Nanobody design against 2-C-methyl-D-erythritol 2,4-cyclodiphosphate synthase

The target was 2-C-methyl-D-erythritol 2,4-cyclodiphosphate synthase: MFRVGQGYDVHQLVAGRPLILGGVLIPHDKGLLGHSDADALLHAITDALLGAAALGDIGRHFPDTAAEFKGADSRALLREAVKRVRAAGWRPVNVDSTLIAQQPKLASHIDAMRANVAADLGLELDAVNVKGKTNEKLGYLGRCEAIEAQAVCLLAPA

The starting nanobody, numbered sequentially along its chain, was: DVQLVESGGGLVQAGGSLRLSCAASGFTIDDSMMYWGRQAPGKGREWVSGISARSGTTYYADSVKGRFTISRDNAKNTLYLQMNNLKPEDTALYYCARMLDDRDEPSYWGQGTQVTVSS

Computed backbone of the complex, before any changes:
Amino acid sequence: MFRVGQGYDVHQLVAGRPLILGGVLIPHDKGLLGHSDADALLHAITDALLGAAALGDIGRHFPDTAAEFKGADSRALLREAVKRVRAAGWRPVNVDSTLIAQQPKLASHIDAMRANVAADLGLELDAVNVKGKTNEKLGYLGRCEAIEAQAVCLLAPA
Amino acid sequence: DVQLVESGGGLVQAGGSLRLSCAASGFTIDDSMMYWGRQAPGKGREWVSGISARSGTTYYADSVKGRFTISRDNAKNTLYLQMNNLKPEDTALYYCARMLDDRDEPSYWGQGTQVTVSS
Repeated sequence: MFRVGQGYDVHQLVAGRPLILGGVLIPHDKGLLGHSDADALLHAITDALLGAAALGDIGRHFPDTAAEFKGADSRALLREAVKRVRAAGWRPVNVDSTLIAQQPKLASHIDAMRANVAADLGLELDAVNVKGKTNEKLGYLGRCEAIEAQAVCLLAPA
Repeated sequence: DVQLVESGGGLVQAGGSLRLSCAASGFTIDDSMMYWGRQAPGKGREWVSGISARSGTTYYADSVKGRFTISRDNAKNTLYLQMNNLKPEDTALYYCARMLDDRDEPSYWGQGTQVTVSS
């Protein structure tokens, strides 16, 4: 029996922060506002995994007030989420995801993001996909005010 | 008060190495994400490397990956950037920075240390 989960995250782009997506430092004059590295892609994938296992969401598992996760980077949180999913009797099968960013261009960074996600989930590269899209200059995403991430994952019995 | 003091810059020939240091005070260096940025003449600031709080996950811009190594020494409250195989395009003023979180803590840049790579 398979389980499907989906995740969604959006973070404001602001001056003075580095841009980290999928665990990759991307050259850009703005970065994402949020806790730690504010990695919208990894947060969406974490939510998808937790959702597929019916374990709630990233905020329930890693609240801002939890001392043990204060300052933890999003890859560390993702790996901890995978541990919890496996403890609940599930294993990751594949992940598909979308990053919506008008700027910067993401294409040259996609394979590195896939490598990071695959490593953290214990998957082969061909089980992890990341798609980059613009928002066609429409709305707050098209005005470079934010970056959005969506993720879908499949779990199987461990 | 938060203070960051960079040192270790200088003039070096292409292919050479330098190690930058960033002495931190007013906070414990492993409590925040820490970054190295640089600014070349006539260009905007560019982030080159980062290290996460506590877990020590490291990040590198593609332009420096494999050549630069970020590290920290928590006992000395100091951040480092080991720069190997330096190229003329690495010439810049290098800054360390403490990243904002969603608490009301400021992002802070040090004054920087100049790195000049001659061809």

All structures and binding outcomes here are computed predictions, with no experimental measurements behind them.

Step 1 combined Y35L in CDR1 with S52E and Y59D in CDR2, and ranked far worse than the starting template. The binder's Tyr35 had rested against target Pro18 and Ile20, Ser52 had hydrogen-bonded to target Asp73, and Tyr59 had covered target Ile20, Gly23 and Leu25 while bonding to Asp37. The variant could not be placed reliably. Two new carboxylates near two target aspartates may have been repulsive, though no single substitution could be blamed.

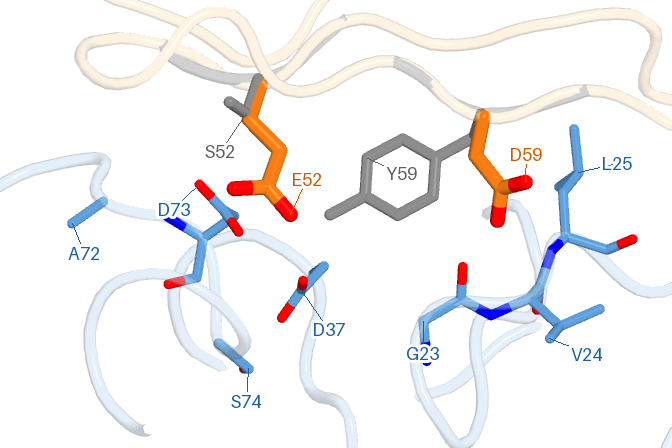
Y59D and S52E, overlaid on the template's pose near target Leu25, Asp37 and Asp73, with old side chains gray, new ones orange and target residues blue. Each close-up shows one of several predicted models, with close polar atoms joined by dashes; the description keeps to bonds found in a majority of the models.

Step 2 tried M33Y, Y59L and L100Y, one in each CDR. Predicted binding was greatly reduced, and no dependable complex emerged. In the template, Met33 had lain against target Ser36 and Asp37, and the Leu100 backbone had bonded to target Arg17. Leucine at 59 offered neither tyrosine's reach nor its hydroxyl, which was one possible cause among the three changes.

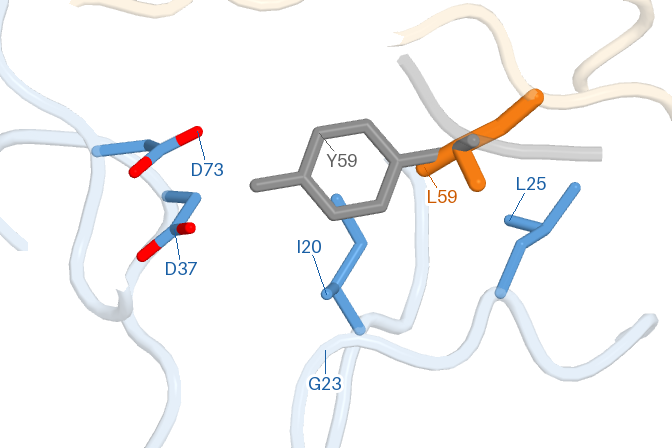
Y59L beside target Ile20, Gly23, Leu25 and Asp37.

Step 3 made M33D alone, giving what was expected to be a much weaker binder. A flexible, neutral side chain next to target Ser36 and Asp37 became a short, charged one, and the binding mode became uncertain. Lost packing and repulsion from Asp37 were both plausible reasons.

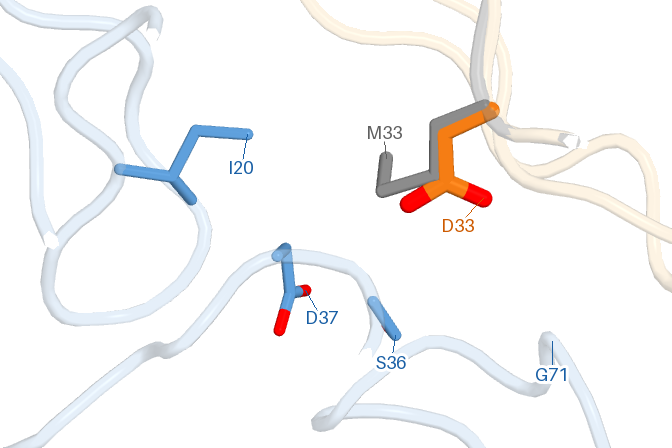
M33D, overlaid on the template's pose near target Ser36 and Asp37.

Step 4, D102S in CDR3, left predicted binding essentially unchanged and was not kept. The binder's Asp102 had only grazed target Gly34 and His35, and serine made no lasting contact, so there was apparently little to lose.

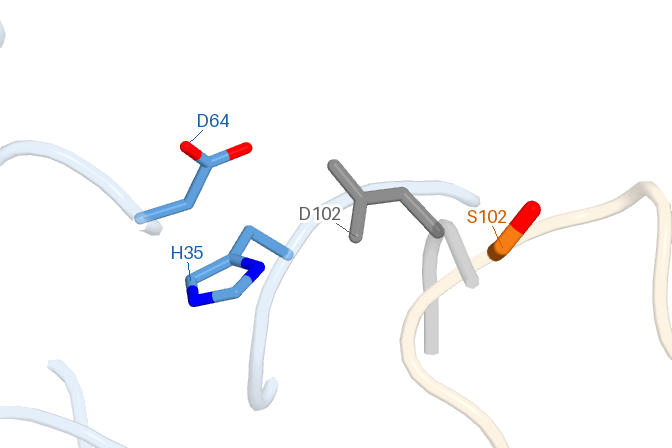
D102S with target His35 and Asp64.

Step 5 introduced S52K in CDR2 and ranked far worse. The binder's Ser52 had sat against target Asp73 and hydrogen-bonded to it, whereas the lysine variant found no settled orientation. Although lysine complements aspartate in charge, it was probably too long for a space that suited a small hydroxyl side chain.

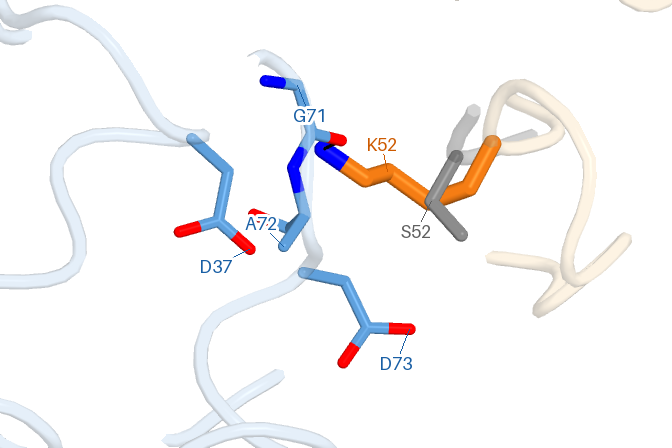
S52K near target Asp37, Gly71 and Asp73.

Step 6 brought together A53G and R54Y in CDR2 and L100V in CDR3. Predicted binding improved, and this design became the template. Where Ala53 had simply rested on target Gly71, Gly53 formed a backbone-to-backbone hydrogen bond with it, perhaps because removing the methyl let the loop settle differently. Tyr54 brushed target Glu68, Lys70, Gly71 and Ala72, of which arginine had brushed only Lys70. Val100 lost the backbone bond to target Arg17, keeping a faint contact.

Elsewhere in the binder, Asp31 came to rest on target Lys70, Tyr59 gained a hydrogen bond to target Asp73, and Asp101 gained one to the backbone of target Ser36. The improvement could be credited only to the substitutions as a group.

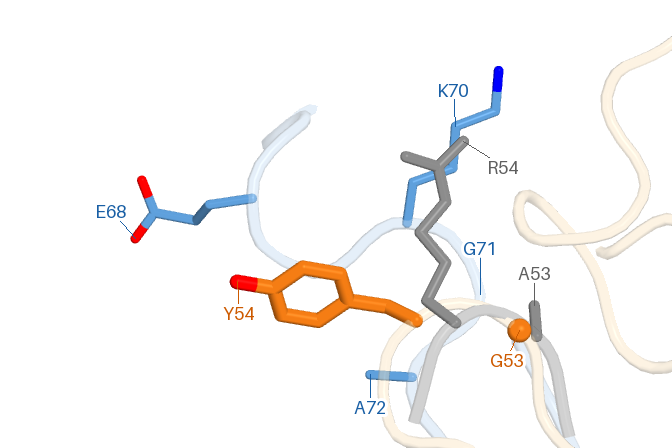
R54Y and A53G alongside target Glu68, Lys70, Gly71 and Ala72.

Step 7 placed S55L in CDR2 of the new template, and predicted binding fell sharply. The binder's Ser55 had hydrogen-bonded to target Asp73, and with leucine there was no reliable model of the complex. The substitution likely deprived that carboxylate of a partner while crowding it with nonpolar bulk.

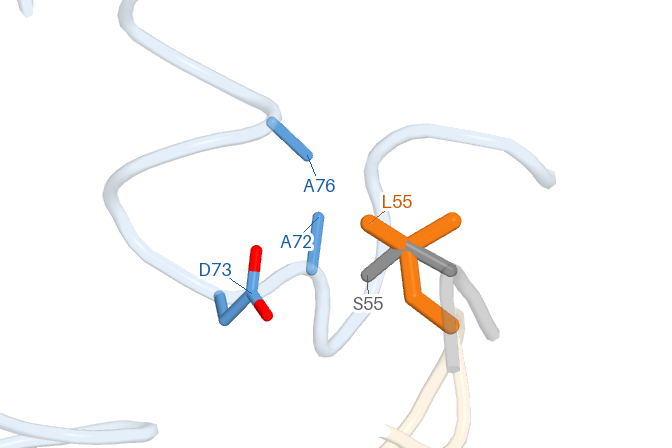
S55L near target Ala72, Asp73 and Ala76.

Step 8, D101L in CDR3, ranked about level with the template, which was retained. Asp101 had lain against target His35 and hydrogen-bonded to both it and the Ser36 backbone. Leucine leaned on both residues without those bonds, and the binder's Met33 lost its contact with target Ser36. Nonpolar packing seemed able to stand in for polar contacts here.

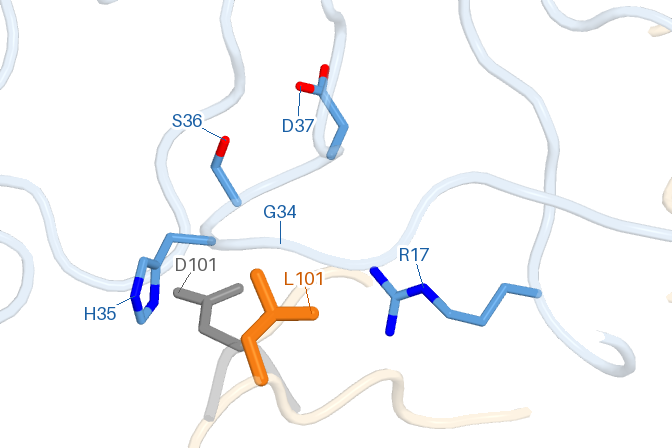
D101L beside target Gly34, His35 and Ser36.

Step 9 paired M33D with M99L in CDR3, and the result was expected to be a far weaker binder. The template's Met33 had contacted target Ser36, and its Met99 target Arg17 and Pro18. The variant's contacts could not be determined. Since M33D had already been damaging alone, the loss said little about leucine at 99.

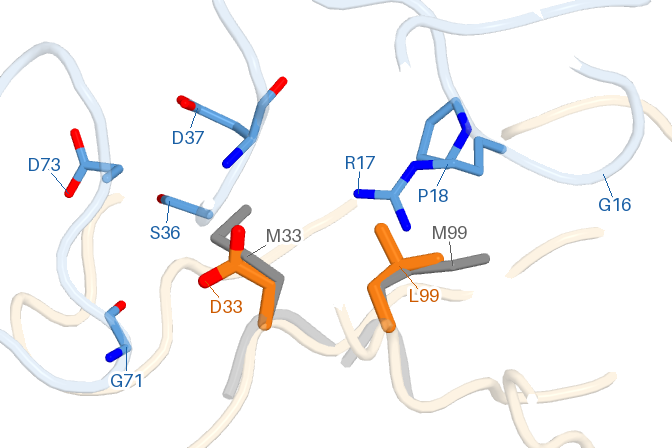
M33D and M99L, overlaid on the template's pose near target Arg17, Pro18, Ser36 and Asp37.

Step 10 made Y54D, D101S and R103W, and ranked far worse, with no trustworthy placement on the target. In the template, Tyr54 had lightly touched the target loop around Glu68, Asp101 had bonded to target His35 and Ser36, and Arg103 had made no persistent contact. A new negative charge near Glu68 may have hurt, but the old contacts did not single out a cause.

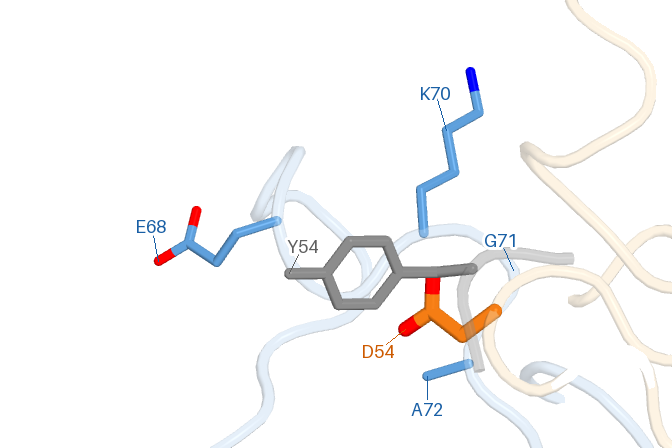
Y54D near target Glu68, Lys70 and Ala72.

Step 11 changed two CDR2 neighbours through S52R and G53V. Predicted binding was much reduced. The template's Ser52 had bonded to target Asp73 and its Gly53 to the backbone of target Gly71, but the variant had no well-defined binding mode. Added bulk in a closely fitting turn was a reasonable explanation, in line with S52K.

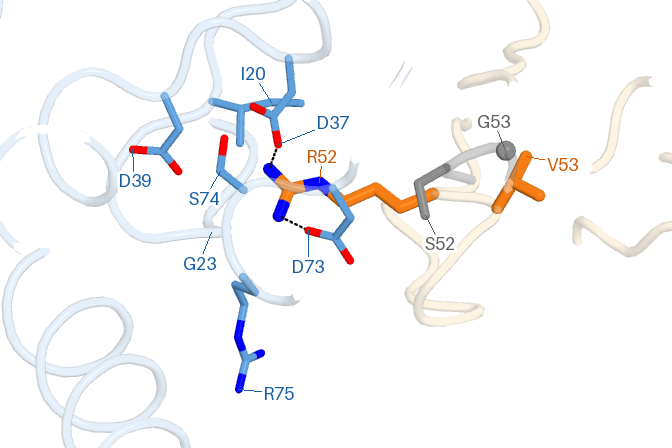
S52R and G53V with target Asp37, Asp73, Ser74 and Arg75.

Step 12, Y59I with D101S, ranked far below the template and yielded no convincing complex. The binder's Tyr59 had spanned target Ile20, Gly23 and Leu25 while bonding to Asp37 and Asp73. Isoleucine is shorter and its side chain cannot hydrogen-bond, and serine at 101 may have lost hold of target His35 and Ser36. The tolerance of D101L made position 59 the likelier cause, without isolating it.

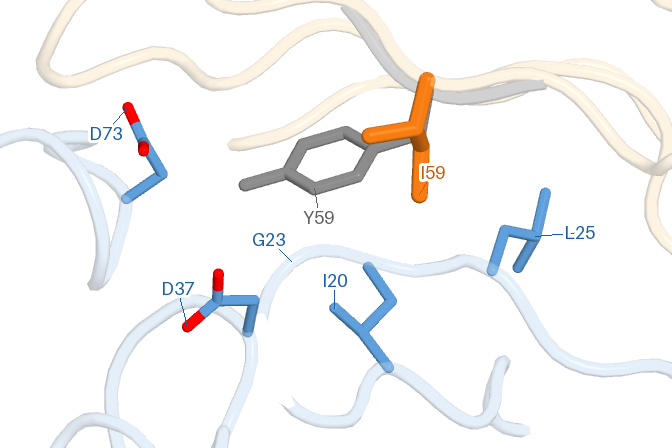
Y59I, overlaid on the template's pose near target Ile20, Leu25, Asp37 and Asp73.

Step 13 combined M33V, S55R and T57E, for a large reduction in predicted binding. The template's Ser55 and Thr57 had both hydrogen-bonded to target Asp73, and its Met33 had touched target Ser36. The variant's position was unresolved. Replacing both hydroxyls, one with a like charge, probably disrupted the site around Asp73, and the shorter valine may have contributed.

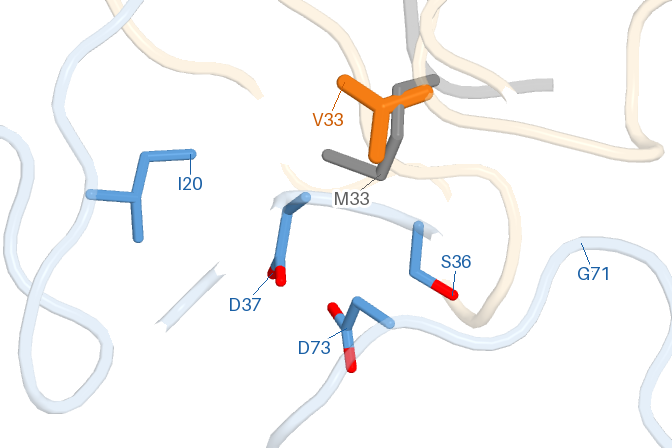
M33V near target Ser36, Asp37 and Asp73.

Step 14 tried M33F, S52Y and D101T, and ranked far worse. This time the new contacts could be read: Phe33 met target Ser36 and Gly71, Tyr52 lay against target Asp37 and Asp73, and Thr101 touched target Ser36. However, the hydrogen bonds from binder positions 52 and 101 disappeared, as did Gly53's bond to target Gly71 and Asp31's contact with target Lys70. The larger rings may have propped the binder away from that target loop.

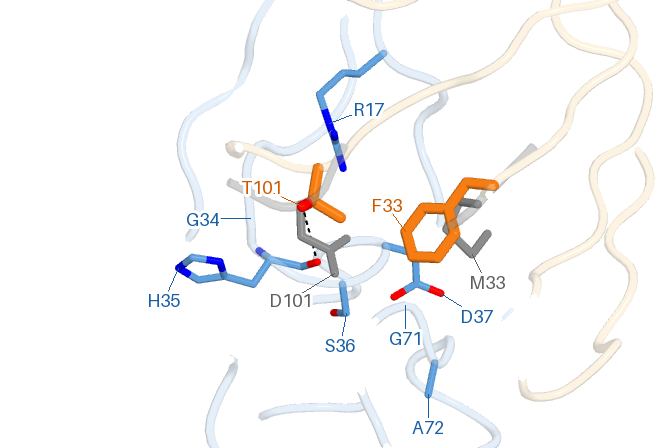
M33F and D101T with target His35, Ser36, Asp37 and Gly71.

Step 15 made V100T in CDR3. The variant was expected to be a stronger binder and became the template. Valine had only skimmed target Arg17, whereas Thr100 restored the backbone hydrogen bond seen with the original leucine. Threonine resembles valine in shape but is more polar. Because the bond came from the backbone, the benefit may have lain in how the loop sat.

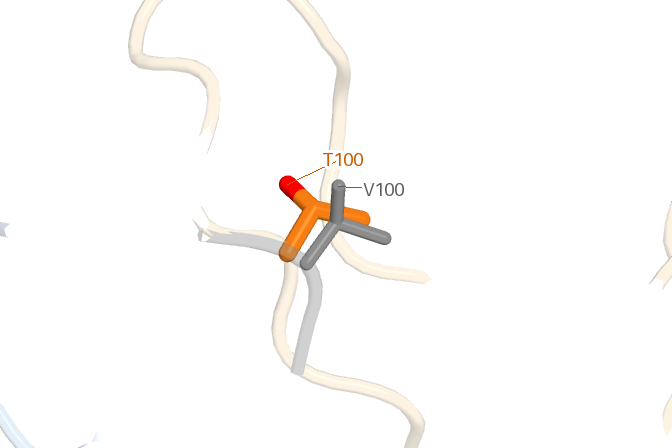
V100T, with no target residue near enough to be drawn.

Step 16 tested Y59W, and predicted binding held about steady, so tyrosine stayed. Tryptophan kept the packing against target Ile20 and Leu25, touched Asp73, and exchanged the hydrogen bond to Asp37 for one to the Gly23 backbone. This suggested that either large aromatic with a hydrogen-bond donor could serve.

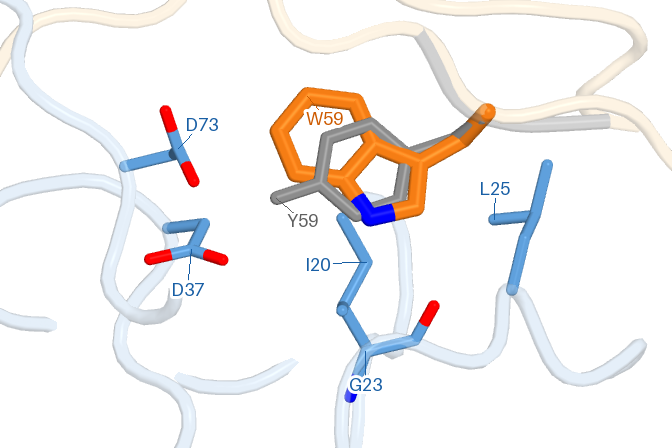
Y59W among target Ile20, Gly23, Leu25, Asp37 and Asp73.

Step 17, D30N in CDR1, ranked much the same and was not carried forward. Both side chains made only glancing contact with target Lys70, although the binder's Met33 picked up a contact with target Asp73. The charge at this peripheral position appeared to matter little.

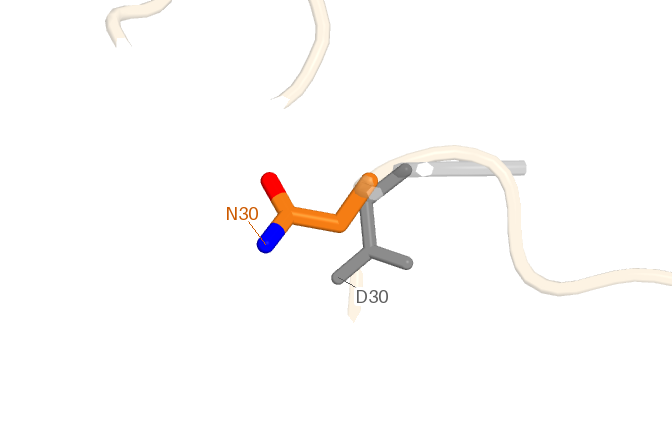
D30N, with no target residue within drawing distance.

Step 18 introduced M99P and R103P in CDR3. It ranked better than the template, and both were kept. Pro99 retained methionine's contact with target Pro18 but gave up Arg17, while binder position 103 had no stable target contact before or after. The contacts did not explain the gain. Proline restricts the backbone and may have steadied the loop, but neither substitution was tested alone.

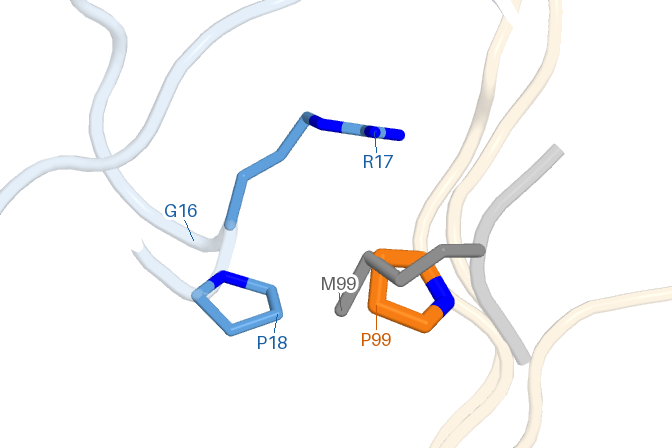
M99P beside target Gly16, Arg17 and Pro18.

The best design overall carried A53G, R54Y, M99P, L100T (by way of valine) and R103P. It ranked far better than the start and had a confidently predicted interface. Its sequence was: DVQLVESGGGLVQAGGSLRLSCAASGFTIDDSMMYWGRQAPGKGREWVSGISGYSGTTYYADSVKGRFTISRDNAKNTLYLQMNNLKPEDTALYYCARPTDDPDEPSYWGQGTQVTVSS

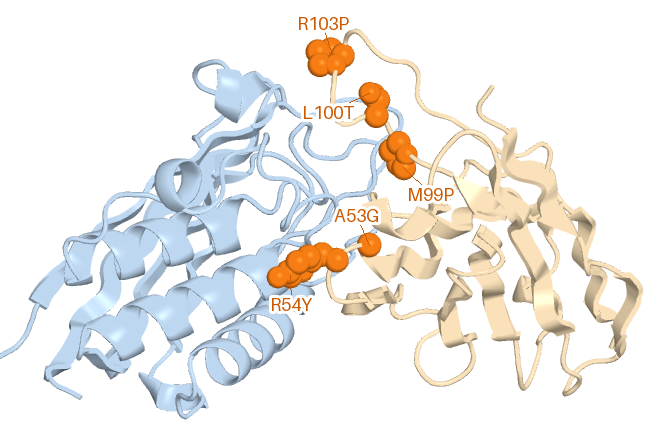
The whole final complex, with the target pale blue, the binder pale orange and side chains that differ from the start as orange spheres.

Taken together, the predictions favored small hydroxyl side chains around target Asp73, supplied by the binder's Ser52, Ser55 and Thr57. Single substitutions supported this at 52 and 55. Nearby, the final binder's Asp31, Gly53 and Tyr54 made backbone bonds with target Gly71. Asp31 also formed a salt bridge with target Lys70, and Tyr54 lay against target Glu68, Phe69, Ala72 and Ala76.

Over the target's nonpolar patch of Pro18, Ile20 and Leu25, the favored designs kept aromatics: Tyr35, the unvaried framework Trp47, and Tyr59, for which tryptophan did about as well. They also kept a neutral, flexible Met33 against target Ser36 and Asp37. In CDR3, the predictions favored Thr100 with its backbone bonded to target Arg17, and prolines at 99 and 103 as a pair. Binder positions 30, 101 and 102 each tolerated the one substitution tried alone.

The predictions argued against aspartate at binder position 33 and bulky side chains at 52 or 55, even with a charge complementary to the target's. On the less certain evidence of combined substitutions, they also disfavored further acidic residues facing target Asp37 and Asp73, and the loss of the aromatic ring at binder position 59.